# Designing a minibinder against a CsbD family protein

The target is a CsbD family protein from the Mycobacterium simiae complex.

Target sequence: MVDIIRGVVDDVVGKAKEVVGTVAGRNDWITEGQAQQDKAEALRNATKKEAQADKARAEAKIHEARQRAEQN

Starting binder sequence: SPELEEIVQLQIDASELVRAVAEAAIAAAKDPNSPRTKRLREIVADLDDLLDSLKDQRSKLEEGGPEKERQVEYEAIDAIIDLYDILIKLAAA

Here is the predicted structure of the unmutated complex.
């Protein structure tokens, strides 16, 4: 169990670094240009979908590990 | 267990980094009352709650014992899921 938790923690920490790096690099916090704001929206949507996919994978790993522990 | 202590500390460090970036985004906002800035403040509040839970987990591990370690195993999983949910919100903000 702890070894699976460690793998999932490493994954969420990696995703956290990716998301904060993407957020820190976006210009939409301070820009007024419409084209730059549209581009930032597309980046936000892509980043959101990647994090949702990573979460779903983590939940599947945890669910599988808990099922094996409960069957024992 | 040293492994579980490291798992909790990794989550604390990541959560503090995420919180710092969310706060910087709030500080850079032109309109402090925008819906986006409100979402960022909710994210910071979620991170404060998560950090409180993680620091409590760390204290349980410092106390030690098989009961505390079992509690933290379950709580650390819940914290990972909470952190993913916060990252999804931040990415969308």
């Amino acid at each position: 169990m702890v070894d699976i938790i460690r793998g999932v923690v490493d994954d969420v920490v990696g995703k956290a670094k990716e998301v904060v790096g993407t957020v820190a690099g976006r210009n939409d916090w301070i820009t007024e240009g419409q084209a730059q704001q549209d581009k930032a929206e597309a980046l936000r949507n892509a980043t959101k979908k990647e994090a949702q996919a990573d979460k779903a994978r983590a939940e599947a790993k945890i669910h599988e590990a808990r099922q094996r522990a409960e069957q024992n | 267990s040293p492994e579980l202590e490291e798992i909790v500390q990794l989550q604390i460090d990541a959560s503090e980094l995420v919180r710092a970036v969310a706060e910087a985004a709030i500080a850079a906002a032109k309109d402090p009352n925008s819906p986006r800035t409100k979402r960022l403040r909710e994210i910071v509040a979620d991170l404060d709650d998560l950090l409180d839970s993680l620091k409590d987990q760390r204290s349980k591990l410092e106390e030690g014992g098989p009961e505390k370690e079992r509690q933290v195993e379950y709580e650390a999983i819940d914290a990972i899921i909470d952190l993913y949910d916060i990252l999804i919100k931040l990415a969308a903000a």

All structures and effects on binding described here are computed predictions, not laboratory measurements.

## 1. A14M/R36M

The starting binder is the first parent sequence. Its A14, in helix 1, touches target V13, while R36, in helix 2, rests on target W29 near the like-charged R44. With methionine at both, the variant scores far below the parent sequence and has no reliable predicted placement. Crowding at position 14 could be responsible, but the changes are not tested separately.

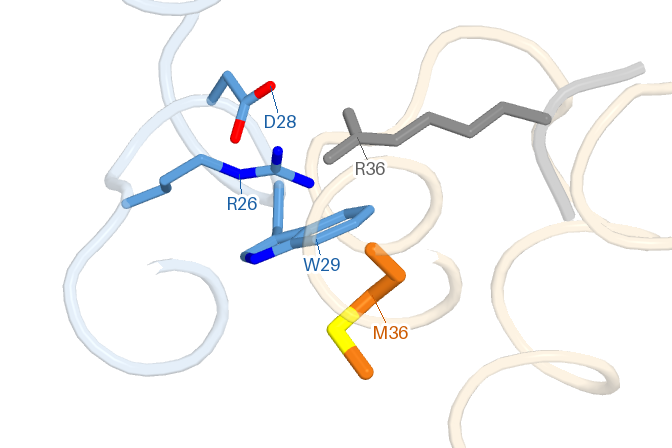
R36M overlaid on the parent pose near target R26, D28 and W29, with the old side chain gray, the new one orange and target residues blue. These views use one predicted model apiece and draw its polar contacts as dashes; the text follows the consensus of the predictions, so the two can differ.

## 2. L87M/A91G

In binder helix 3, L87 lies against target K15, A16 and V19. Binder A91 touches target T47 and K48, and its backbone hydrogen-bonds to target R26. This variant scores below the parent sequence. M87 keeps the same partners, but G91 only grazes the target, and binder L17 and V18 lose target V20. Glycine may loosen the helix end as well as removing a methyl group.

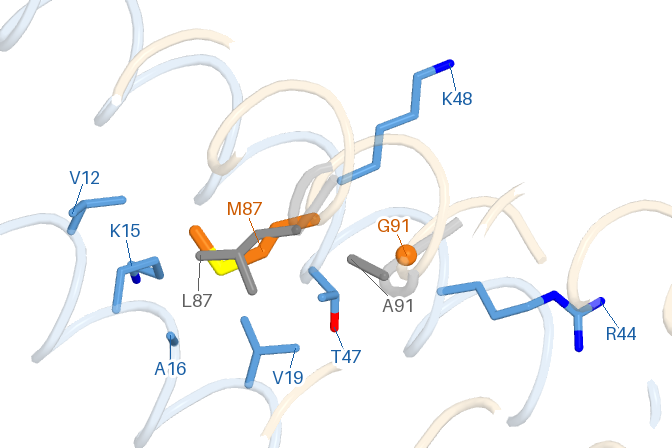
L87M/A91G with target K15, A16, V19, T47 and K48.

## 3. L10Q/Y74L

Binder L10, in helix 1, contacts target R6 and V9, while Y74, in helix 3, brushes target R66. The pair scores far below the parent sequence. The binder shifts, Q10 makes only glancing contacts, and L74 finds no lasting partner. A long polar side chain may fit poorly beside the target's valines, though losing the aromatic ring could also matter.

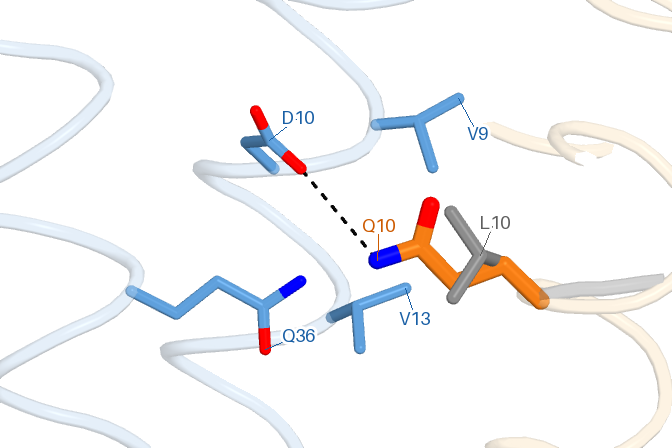
L10Q near target V9, D10, V13 and Q36, with the old binder overlaid on the new pose.

## 4. V21I/E73W

V21 in binder helix 1 meets target V20 and V23, and E73 in helix 3 meets target V2. The variant scores about level with the parent sequence, which is retained. I21 adds target A24 and W73 adds target I5, but binder I7 and Q11 lose target I5 and V9, respectively. The gains and losses plausibly cancel.

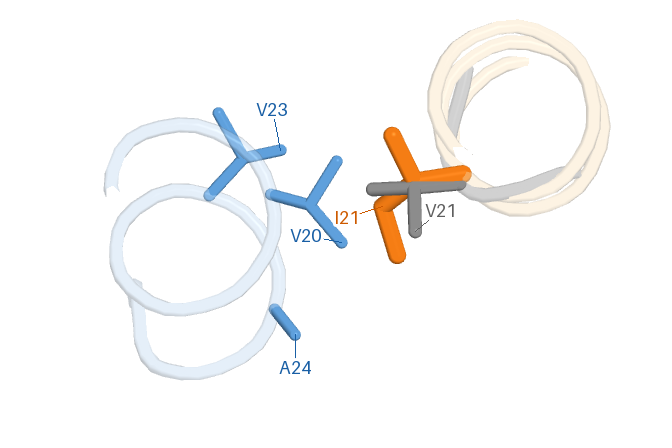
V21I with target V20, V23 and A24.

## 5. E3K/I77M

Binder E3, early in helix 1, touches target V2, and I77, in helix 3, sits against target I5, I62 and R66. Scoring above the parent sequence, this variant replaces it. K3 forms a salt bridge with target D3. M77 keeps isoleucine's partners and reaches target M1, as do binder E73 and Y74. Either the complementary charge or methionine's flexible reach could explain the gain.

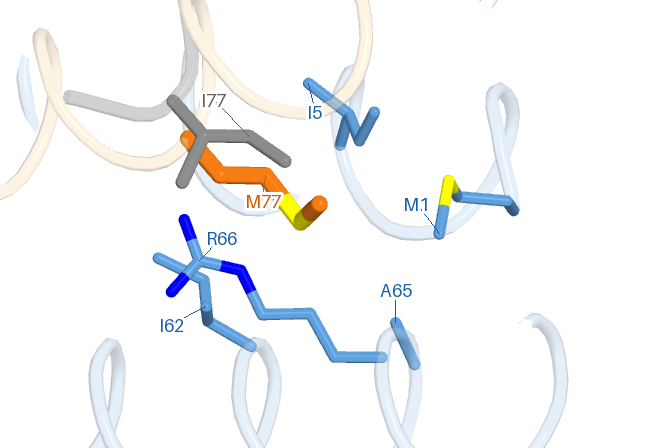
I77M among target M1, I5, I62, A65 and R66.

## 6. I80L/Y84F

In binder helix 3, I80 nestles against target V8, V9 and V12. Binder Y84 contacts target V12, K15, D54, K55 and A58 and hydrogen-bonds to the V12 backbone. The result scores far below the parent sequence, and its placement is uncertain. Phenylalanine lacks the bonding hydroxyl and leucine branches differently from isoleucine, so either might spoil a close fit.

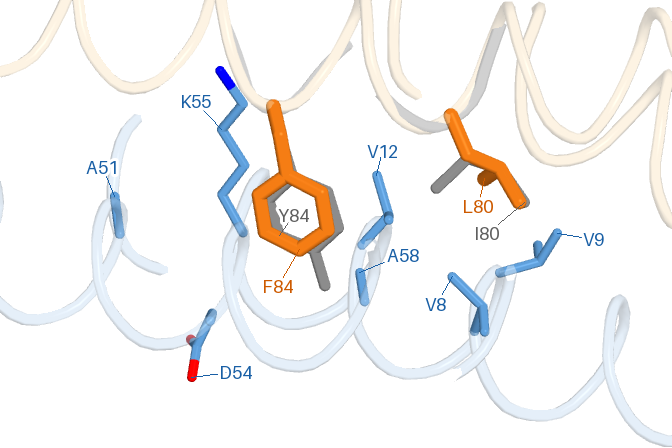
I80L/Y84F with target V8, V9, V12, D54, K55 and A58.

## 7. L10G/D78S

Binder L10 leans on target R6 and V9, and D78, in helix 3, forms a salt bridge with target R66. Together the changes score far below the parent sequence. No dependable complex emerges. Glycine removes the side chain and tends to destabilize helices, while serine cannot supply the charge, so both are plausible causes.

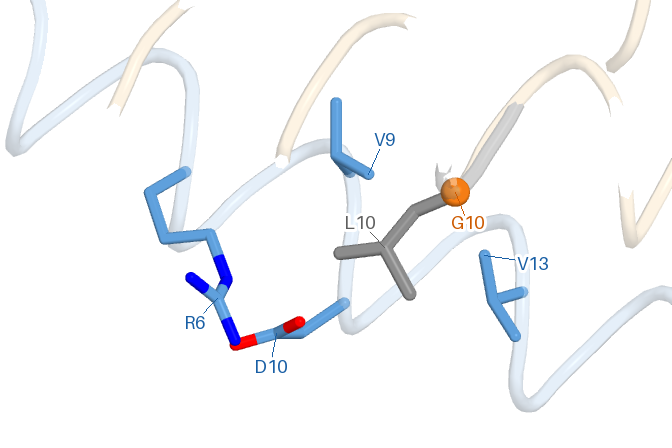
L10G overlaid on the parent pose near target R6, V9, D10 and V13.

## 8. E73D/Y84N

Binder E73 now touches target M1, V2 and I5, while Y84 spans the target helices carrying V12 and K55. This combination scores far below the parent sequence, with no trustworthy docking. Both replacements are shorter, and asparagine probably cannot fill the space of the tyrosine ring.

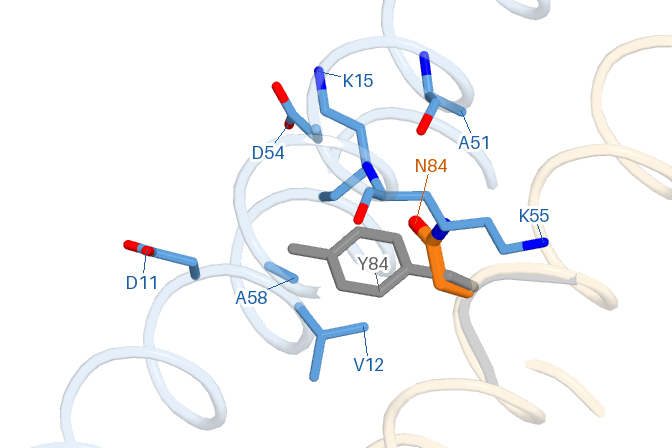
Y84N overlaid on the parent pose near target V12, K15, D54, K55 and A58.

## 9. R70T/E73D

In binder helix 3, R70 only skims target A69, whereas E73 lies against target M1, V2 and I5. The variant scores far below the parent sequence and cannot be placed reliably. E73D recurs here, making it a suspect, although it is never tested alone. Aspartate and threonine both favor helices less than the residues they replace, which may unsettle this segment.

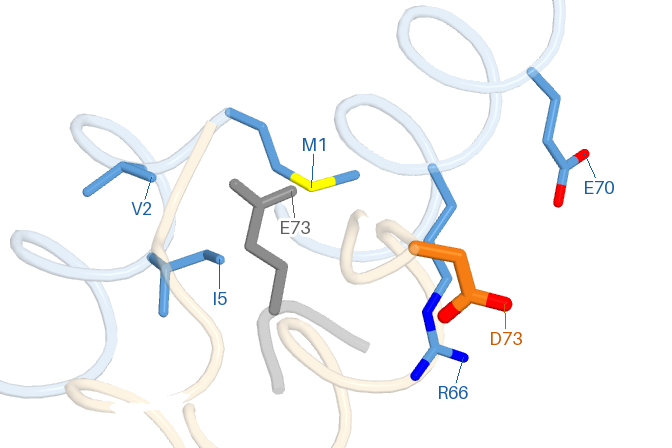
E73D overlaid on the parent pose near target M1, V2 and I5.

## 10. I81A/Y84F

Binder I81, in helix 3, contacts target E59 and I62, one turn from Y84 and its hydrogen bond to target V12. These changes score far below the parent sequence, leaving the binding geometry unresolved. Alanine may leave a gap beside target I62, and the missing hydroxyl is again a candidate.

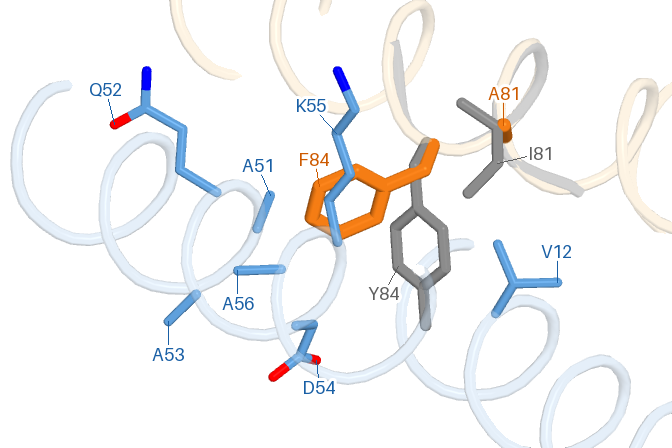
I81A/Y84F overlaid on the parent pose near target V12, A51, D54 and K55.

## 11. Y84F/L87H

Binder Y84 and L87 share target K15, and L87 also covers target A16 and V19. The variant scores far below the parent sequence and lacks a credible pose. Histidine may be too polar for this patch. Every variant containing Y84F fares similarly, which suggests that the hydroxyl matters, though a second change always accompanies it.

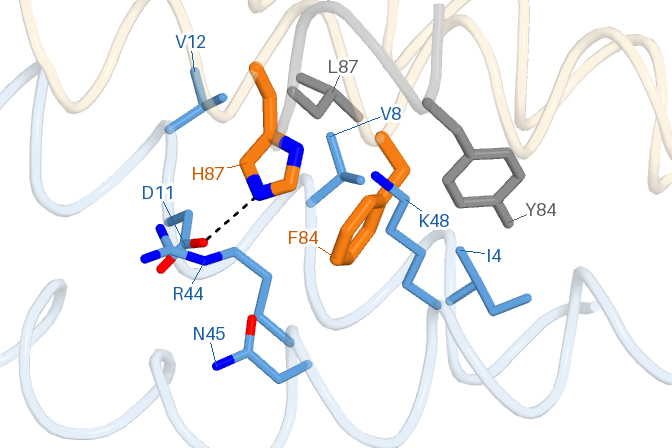
Y84F/L87H with target V8, D11, V12, R44 and K48.

## 12. I81V/L87Q

Binder I81 rests on target E59 and I62, and L87 on target K15, A16 and V19. This pairing scores far below the parent sequence. V81 scarcely reaches its neighbors. Q87 hydrogen-bonds to the backbone of target A16 but loses V19, and binder I80 loses target V12. The new bond apparently does not repay the lost nonpolar packing.

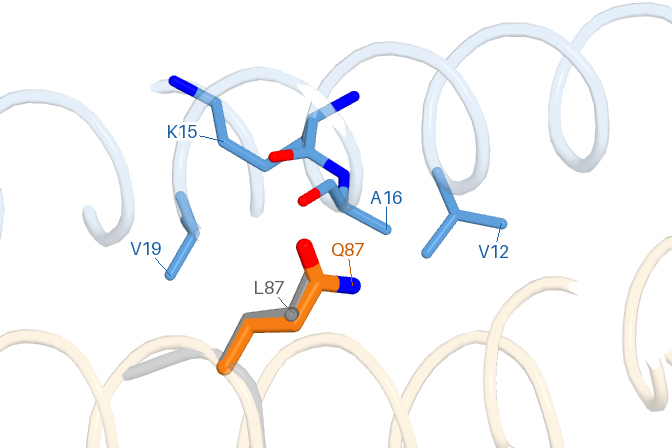
L87Q with target V12, K15, A16 and V19.

## 13. E73Q/I80V

Binder E73 contacts target M1, V2 and I5, and I80 faces target V8, V9 and V12. The variant scores above the parent sequence and is carried forward. Q73 retains target M1 and I5, and V80 keeps the same valines. Binder Y74 loses target M1, and Y84's hydrogen bond drops out, so that bond alone cannot explain the apparent preference for tyrosine. The contacts do not account for the gain, though valine might ease crowding.

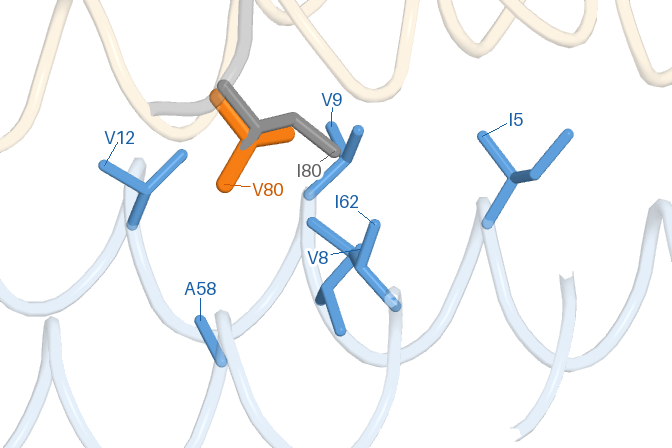
I80V among target I5, V8, V9, V12, A58 and I62.

## 14. A76V/L87F

In binder helix 3, A76 lightly touches target I5, and L87 covers target K15, A16 and V19. Enlarging both gives a variant that scores below the parent sequence. V76 now presses on target I5 and F87 adds target V12, while binder L10 loses target V9. The extra bulk may disturb the fit elsewhere, so added contacts need not improve predicted binding.

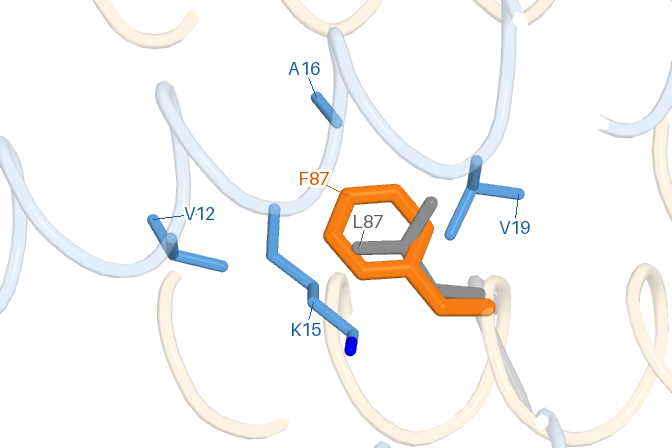
L87F with target V12, K15, A16 and V19.

## 15. Y84R/L90Y

Binder Y84 sits among target V12, K15, D54, K55 and A58, and L90, late in helix 3, meets target V19 and V23. The variant scores far below the parent sequence, with no convincing arrangement of the chains. Arginine may be repelled by the target lysines, and tyrosine may be too large at position 90.

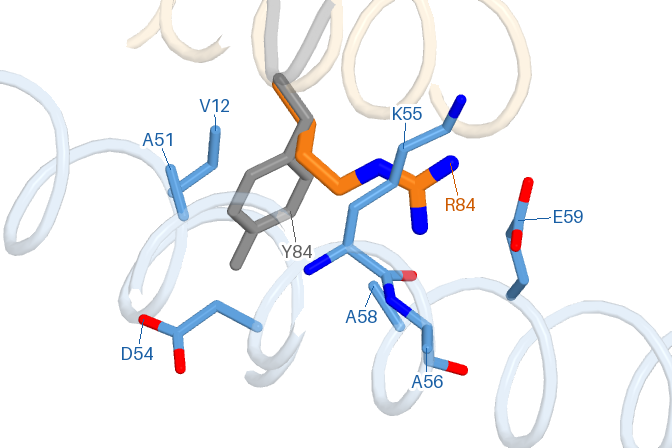
Y84R overlaid on the parent pose near target V12, D54, K55 and A58.

## 16. L10T/Y74W

Binder L10 touches target R6 and V9. Binder Y74 now lies against target R66 and hydrogen-bonds to it through its own backbone. This variant scores above the parent sequence and takes its place. T10 contacts target V13 instead, W74 keeps both interactions with target R66, and binder I7 loses target I5. The broader ring may stack better on arginine, while threonine, unlike glutamine or glycine, offers the target valine a methyl group. Neither change can be credited alone.

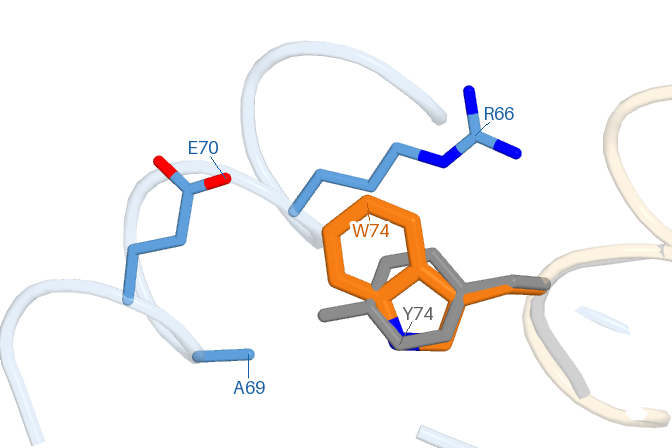
Y74W beside target R66, A69 and E70.

## 17. M77V/V80I

Binder M77 reaches target M1, I5, I62 and R66, and V80 meets target V8, V9 and V12. The changes score far below the parent sequence, which stays. V77 loses target M1 and R66, binder W74 loses its hydrogen bond, and binder I81 loses target E59, although binder K3 regains target V2 and D3. Since I80 keeps its partners and is tolerated in earlier parents, the short valine at 77 is the likelier cause.

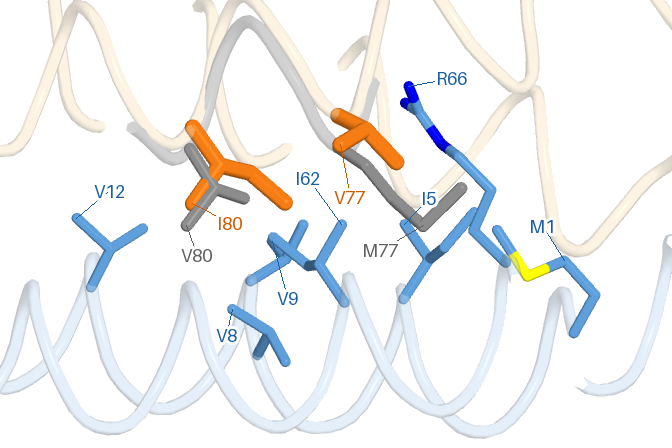
M77V/V80I with target M1, I5, V8, V9, V12, I62 and R66.

## What this target wants from a binder

The best design is variant 16, which carries E3K/L10T/E73Q/Y74W/I77M/I80V and scores far above the starting binder, with a confidently predicted interface.

Final binder sequence: SPKLEEIVQTQIDASELVRAVAEAAIAAAKDPNSPRTKRLREIVADLDDLLDSLKDQRSKLEEGGPEKERQVQWEAMDAVIDLYDILIKLAAA

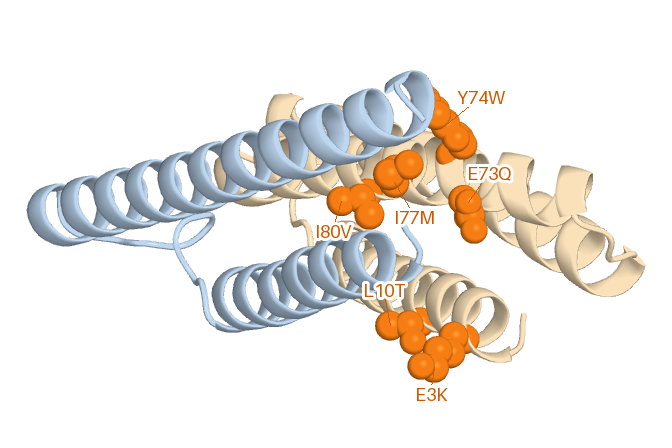
The final complex, with the target pale blue, the binder pale orange and side chains that differ from the start as orange spheres.

The predictions favor an interface carried mainly by binder helix 3: flexible methionine at 77 reaching target M1 and I62, compact valine at 80 against the target's valines, isoleucine at 81, tyrosine at 84 between the target helices, and leucines at 87 and 90 around target V19. Nearby, they favor glutamine at binder position 73, with a large aromatic at 74 and an acid at 78 to engage target R66. Binder helix 1 adds mostly nonpolar contacts from target V9 to V23, with small side chains at 10 and 14.

Because every change comes paired, these preferences are inferences. The predictions disfavor variants that replace binder Y84 or L87, introduce glycine into the contacting helices, shorten positions 73, 77 or 81, or trade nonpolar packing for a polar contact.